# A nanobody against an acidic face of a helical bundle

The surface covered by this nanobody lay mostly along helices of the target, a four helix bundle protein from Pseudomonadota. It combined acidic side chains and glutamines with hydrophobic residues, including a phenylalanine. All structures and all shifts in binding described here were computed, and none was checked by experiment.

Target sequence: MESYRSLLVWQKAVDFAVLIYQLTAAFPKHEVYGIVSQMQRAVVSIPSNIAEGKERQSDRDFARFLAIALGSLAELETQLLIAQRLGYLDEFDWQEATAQADEIGKMLRSLHKKLNNSN

Starting nanobody: EVQLVESGGGLVQPGGSLRLSCAASGFIFSIYYMSWVRQAPGKGLEWVATISSSGSPTDYVDSVQGRFTISRDNAKKSLYLQMNSLRAEDTAVYYCARNKIGSSRRGTDFDKRGQGTLVTVSS

Here is the predicted structure of the unmutated complex.
């Protein structure tokens, strides 16, 4: 059984990365190496760190990687707000992206807290 | 193979209600925005409603706002349209549609559409 693949937060983070790629495809072409590149890197980092942390042998290491994932989520949330204020995201797309980010954040913080309390 | 299969159409009196369903298969349903579009007899396609991947937010054409409710169940890979206070002008074939990346949500340029289900509103 692939342990990180069964984590709901990992599954949702992968789907969220797909959403961000879909949304940023509509951004102005001059942003391809600007905010588009930054957002795509940040969003991919989230499920990547969840998977890497889950493969480690200790809860302390897993918690450390979840903290890195939370940092990447915060970076992405900042970039989503910047994109919204620049007019790159309409209200519908903004609401969808922030709803998914909020859900993932709650799941990551909950899991991170559990790992710290059990140690 | 991507499939979208609509059901729930029928004959209803003005002021009545119907609930349309769409069963989706052959793709990852939960990552797509989904829409209902309709075609009245002898007319072109009209966008009716769109729902986001997660199920909120939603958006509607003005003529159905407050009367129709779009919803989805990602676990069942199903899309729904609850139609209340039906009027004669709502008579159309209704299509379940998967939104095309980068296209207008309020347009009719979708990458997949079902076969449709007929709704007739008549006395």
């Amino acid at each position: 059984m692939e342990s990180y693949r069964s984590l709901l937060v990992w599954q949702k983070a992968v789907d969220f990365a797909v959403l961000i790629y879909q949304l940023t495809a509509a951004f102005p072409k001059h942003e391809v190496y600007g905010i588009v590149s930054q957002m795509q890197r940040a969003v991919v980092s989230i499920p990547s760190n969840i998977a890497e942390g889950k493969e480690r042998q200790s809860d302390r290491d897993f918690a450390r990687f979840l903290a890195i994932a939370l940092g990447s989520l915060a970076e992405l949330e900042t970039q989503l707000l910047i994109a919204q204020r620049l007019g790159y995201l309409d209200e519908f797309d903004w609401q969808e992206a922030t709803a998914q980010a909020d859900e993932i954040g709650k799941m990551l913080r909950s899991l991170h807290k559990k790992l710290n309390n059990s140690n | 193979e991507v499939q979208l299969v609509e059901s729930g159409g029928g004959l209803v009196q003005p002021g009545g209600s119907l609930r349309l369903s769409c069963a989706a298969s052959g793709f990852i349903f939960s990552i797509y925005y989904m829409s209902w579009v309709r075609q009245a007899p002898g007319k072109g396609l009209e966008w009716v409603a769109t729902i986001s991947s997660s199920g909120s937010p939603t958006d509607y054409v003005d003529s159905v706002q407050g009367r129709f409710t779009i919803s989805r169940d990602n676990a069942k890979k199903s899309l729904y349209l609850q139609m209340n206070s039906l009027r004669a002008e709502d008579t159309a074939v209704y299509y379940c549609a998967r939104n095309k990346i980068g296209s207008s949500r309020r347009g009719t340029d979708f990458d997949k559409r079902g076969q449709g289900t007929l709704v007739t509103v008549s006395s």

Residues are numbered sequentially along each chain, not by an antibody scheme. At the start, binder Tyr33 in CDR1 and Ser52, Ser54, Pro57 and Asp59 in CDR2 gathered around target Phe92 and Glu96. Binder Ile31 rested against target Asp15. From CDR3, Ile101 met target Gln22, and Arg105 reached target Asp90, Phe92 and Asp93. Each mutant was made from, and compared with, the current lead, initially this starting design.

## 1. Ile51Phe

Ile51Phe ranked far worse than the starting design. This CDR2 isoleucine only grazed target Phe92, yet the mutant could not be placed reliably on the target. The larger ring may have disturbed the packing that supported the loop.

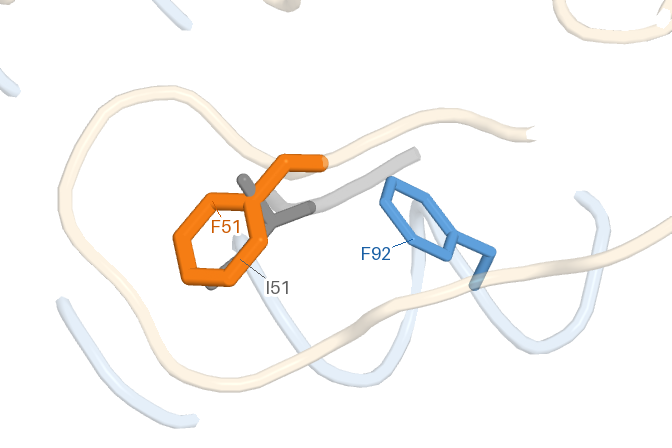
Ile51Phe near target Phe92, with the old side chain gray, the new one orange and target residues blue. Dashes in these pictures mark polar contacts in a single prediction; the text follows the consensus of the predictions, so the two can differ.

## 2. Ile51Val

Ile51Val left the ranking about the same. Valine brushed target Phe92 as lightly as isoleucine had, suggesting that the position tolerated a smaller branched side chain more readily than an aromatic one. The current lead kept Ile51.

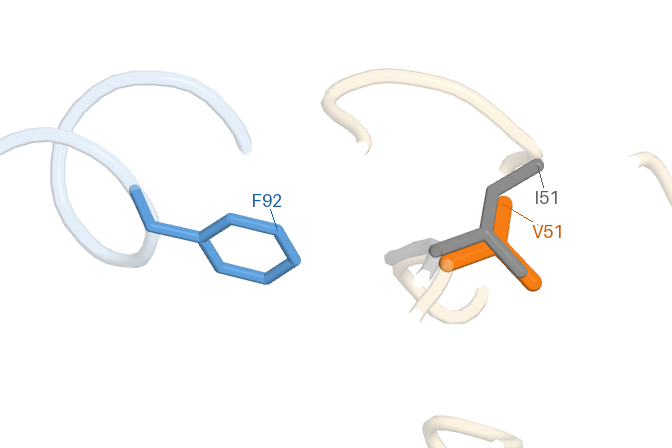
Ile51Val beside target Phe92.

## 3. Ser52Ile

Ser52Ile was predicted to impair binding severely. In CDR2, Ser52 had nestled against target Phe92 and Glu96 and hydrogen-bonded to the glutamate, whereas the mutant had no dependable binding geometry. Isoleucine removed the hydroxyl and added bulk, and either could have been responsible.

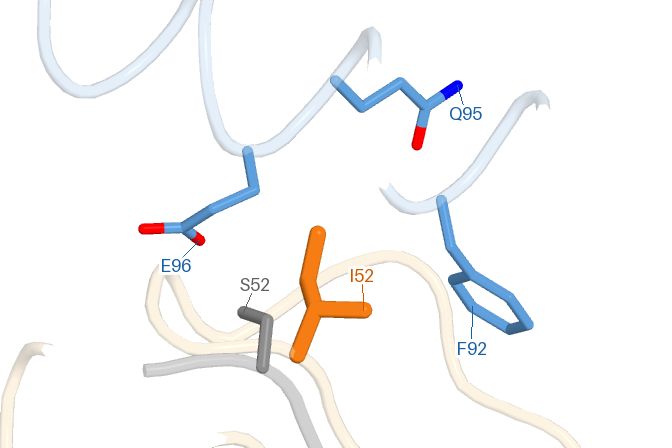
Ser52Ile with target Phe92, Gln95 and Glu96.

## 4. Tyr33His

With Tyr33His, the nanobody was far less likely to bind, by the model. The tyrosine had lain against target Phe92 and Glu96 while hydrogen-bonding to Asp93. No convincing complex emerged with histidine, which is also aromatic and polar but was perhaps too short to do both jobs.

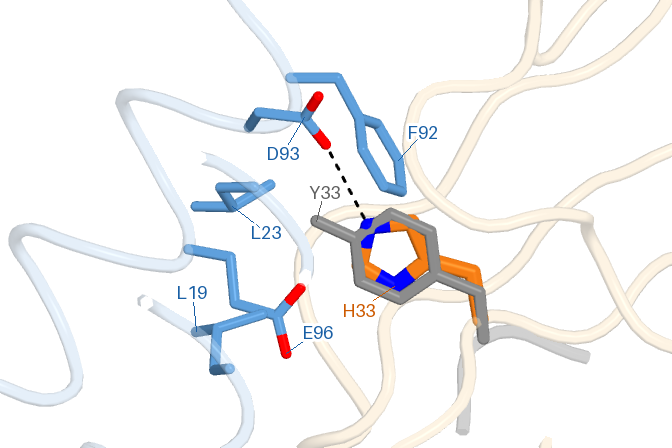
Tyr33His among target Leu19, Leu23, Phe92, Asp93 and Glu96.

## 5. Ser54Lys

The CDR2 mutation Ser54Lys ranked worse. Serine had hydrogen-bonded to target Glu96 through both backbone and side chain. Lysine instead formed a salt bridge with target Asp15 and leaned on Gln100. The new charge pair apparently did not repay the lost hold on Glu96.

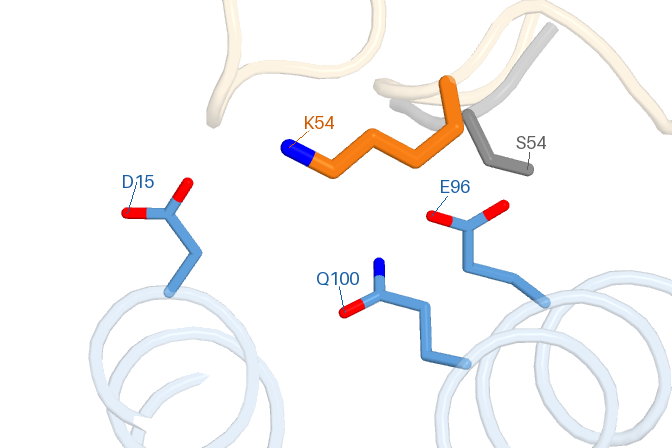
Ser54Lys with target Asp15, Glu96 and Gln100.

## 6. Ile101Arg

Ile101Arg made no appreciable difference to predicted binding and was not kept. Arginine lay against target Gln22, as isoleucine had, and its charge found no salt-bridge partner despite the acidic surface.

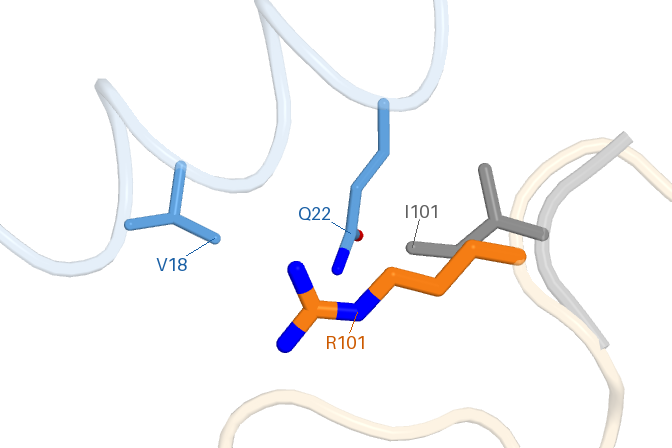
Ile101Arg near target Val18 and Gln22.

## 7. Ser52Trp

Ser52Trp ranked far worse. Where serine had fitted against target Phe92 and bonded to Glu96, tryptophan yielded no trustworthy arrangement of the complex. As with isoleucine, crowding and the missing hydroxyl were plausible causes.

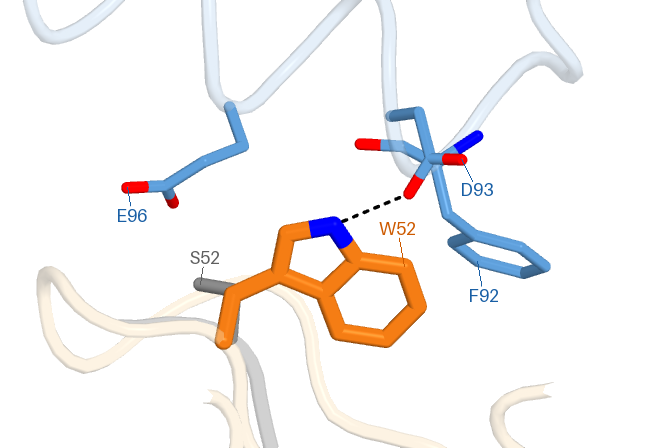
Ser52Trp with target Phe92, Asp93 and Glu96.

## 8. Arg105Val

Arg105Val was predicted to impair binding. Valine preserved contact with target Phe92 but gave up arginine's salt bridges to Asp90 and Asp93. Hydrophobic contact alone seemed insufficient beside these carboxylates, and the starting design remained the current lead.

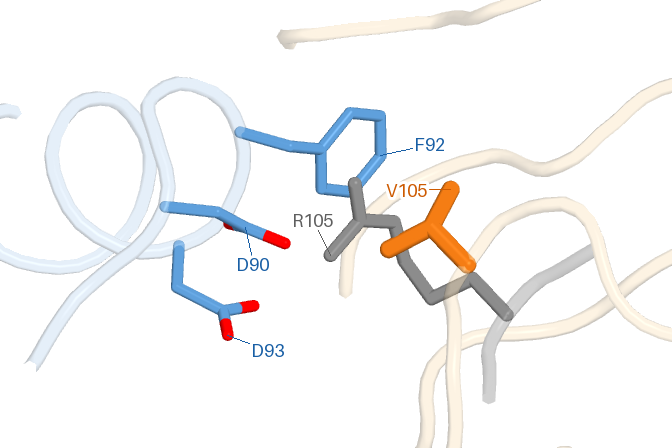
Arg105Val beside target Asp90, Phe92 and Asp93.

## 9. Ser30Arg

Ser30Arg ranked better and became the current lead. The short CDR1 serine had scarcely reached target Asp15, whereas arginine packed against it and formed a salt bridge. Binder Lys54 had paired with the same aspartate, but Arg30 did so without sacrificing hydrogen bonds to the target, which probably explained the difference.

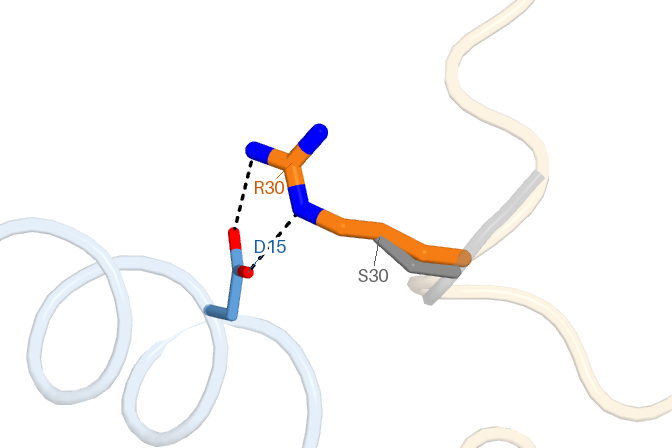
Ser30Arg next to target Asp15.

## 10. Ile101Pro

Adding Ile101Pro made the nanobody more likely to bind, by the model, and it joined Ser30Arg in the current lead. Proline maintained the packing against target Gln22, while binder Ile31 gained a backbone hydrogen bond to that glutamine. Because proline restricts backbone motion, it may have settled CDR3 in a shape that let CDR1 engage more closely.

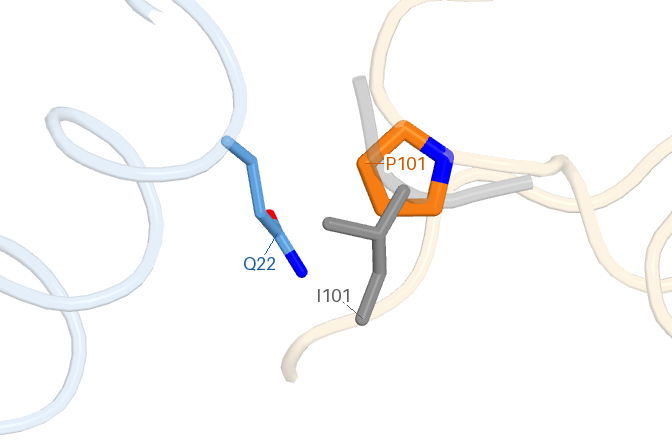
Ile101Pro next to target Gln22.

## 11. Ser52Leu

Ser52Leu ranked far worse than the current lead. Serine's contacts with target Phe92 and Glu96 again gave way to an uncertain placement. Leucine branches farther from the backbone than isoleucine, so the trouble probably lay in size or the lost hydrogen bond rather than in one particular shape.

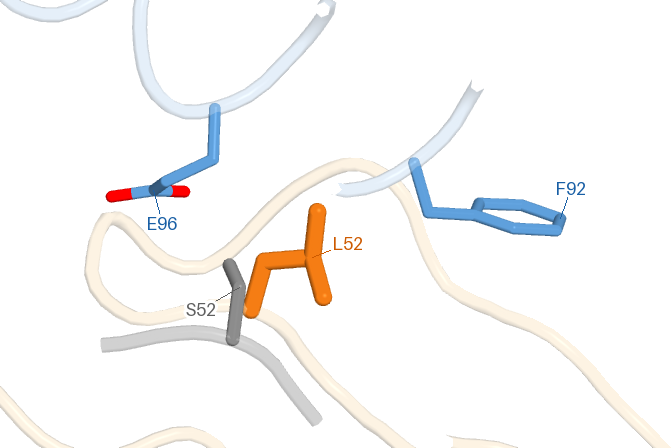
Ser52Leu with target Phe92 and Glu96.

## 12. Arg105Asn

The Arg105Asn mutant was less likely to bind, by the model. Short, neutral asparagine made no lasting contact with the target, abandoning Asp90, Asp93 and Phe92. Binder Thr50 picked up contact with Phe92, but binder Ile31 lost its backbone hydrogen bond to target Gln22. Polarity without charge or reach appeared to be a poor substitute for arginine.

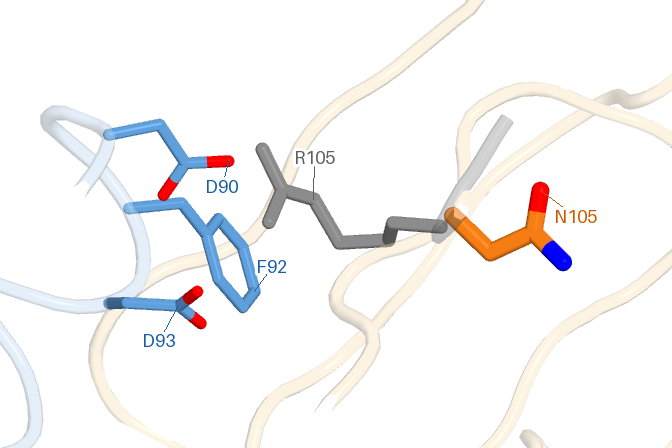
Arg105Asn with target Asp90, Phe92 and Asp93.

## 13. Tyr33Leu

A large impairment of binding was predicted for Tyr33Leu. In the current lead, tyrosine touched target Leu19, Phe92 and Glu96 and hydrogen-bonded to Asp93; leucine retained only Phe92. Binder Ser52 also lost its hydrogen bond to Glu96, and Ser54 its backbone bond, although Ser53 gained a backbone bond to that residue. The tyrosine therefore seemed to help position CDR2 as well as making its own contacts.

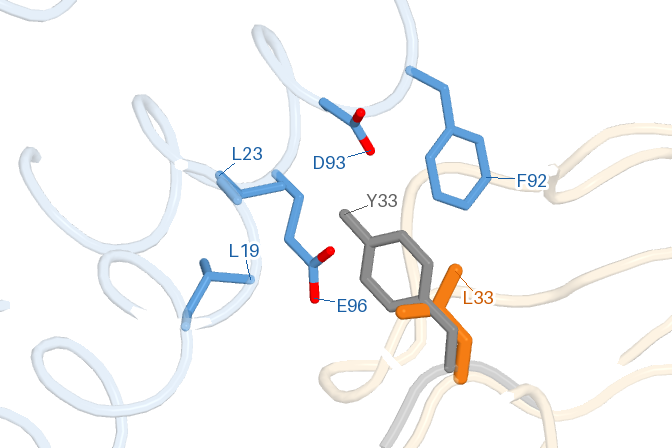
Tyr33Leu among target Leu19, Leu23, Phe92, Asp93 and Glu96.

## 14. Pro57Val

Pro57Val was predicted to improve binding and was carried forward with Ser30Arg and Ile101Pro. Valine sat against target Phe92, Gln95 and Glu96, just as proline had, so the contacts did not explain the gain. A closer fit or a less constrained CDR2 backbone was possible.

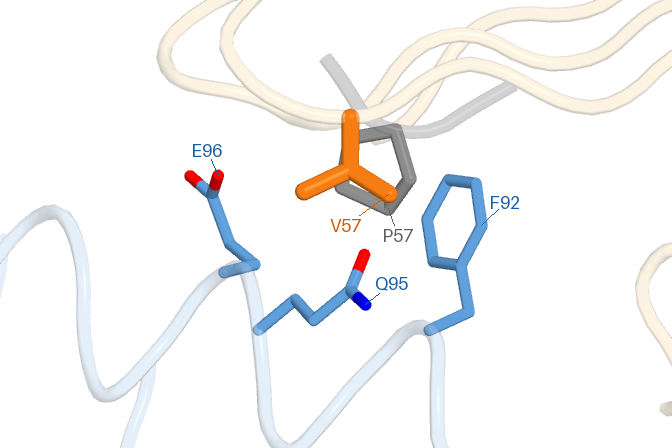
Pro57Val beside target Phe92, Gln95 and Glu96.

## 15. Arg105Lys

Arg105Lys ranked about level with the current lead, which kept arginine. Lysine preserved the salt bridges to target Asp90 and Asp93 and the packing against Phe92, which binder Thr50 now also touched. Set beside valine and asparagine, this result suggested that a long, positively charged side chain was what mattered.

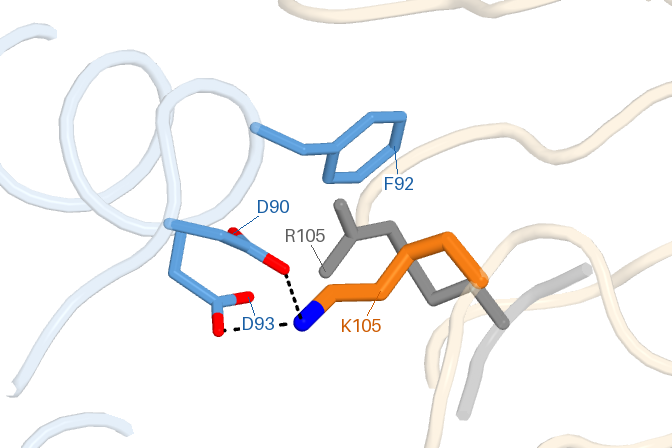
Arg105Lys with target Asp90, Phe92 and Asp93.

## 16. Ser53Met

Ser53Met left predicted binding essentially unchanged and was not adopted. This CDR2 serine had hydrogen-bonded to target Glu96 and Gln100. Methionine lost the Gln100 bond but held Glu96 through its backbone and reached target Leu19, so hydrophobic packing may have offset the polar loss.

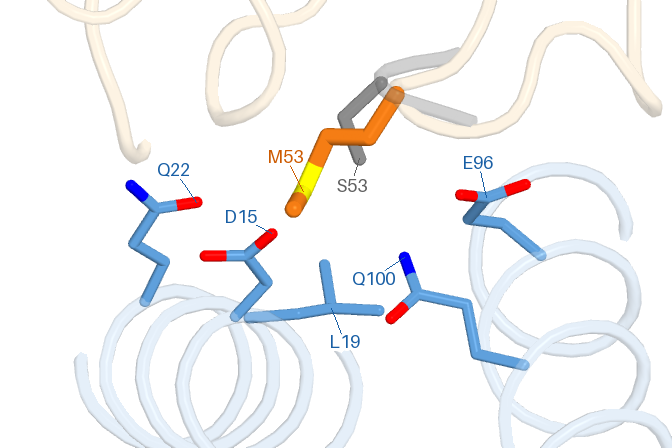
Ser53Met among target Asp15, Leu19, Gln22, Glu96 and Gln100.

## The resulting design

The best design overall was Ser30Arg + Pro57Val + Ile101Pro, which ranked far better than the start and had a confidently predicted interface.

Final nanobody: EVQLVESGGGLVQPGGSLRLSCAASGFIFRIYYMSWVRQAPGKGLEWVATISSSGSVTDYVDSVQGRFTISRDNAKKSLYLQMNSLRAEDTAVYYCARNKPGSSRRGTDFDKRGQGTLVTVSS

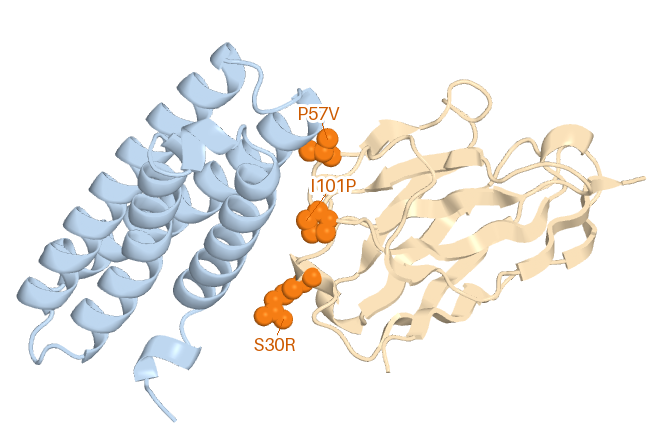
The final complex, with the target pale blue, the binder pale orange and side chains that differ from the start as orange spheres.

## What this target wants from a binder

The predictions favored an interface centered on target Phe92 and Glu96. Tyrosine suited binder position 33, where it combined broad packing with a hydrogen bond to target Asp93. Small hydrogen-bonding serines suited binder positions 52 and 54, facing Glu96, while position 53 also accepted methionine.

Positive charge was favored where it reached a carboxylate without displacing existing bonds: arginine or lysine at binder position 105 for target Asp90 and Asp93, and arginine at position 30 for target Asp15. Compact nonpolar residues did best at binder positions 57 and 101, with valine against target Phe92, Gln95 and Glu96, and proline against target Gln22.

The changes to avoid in the binder, by these predictions, were larger hydrophobic residues at 52, phenylalanine at 51, histidine or leucine at 33, neutral residues at 105, and a lysine at 54 that traded hydrogen bonds to target Glu96 for a salt bridge elsewhere.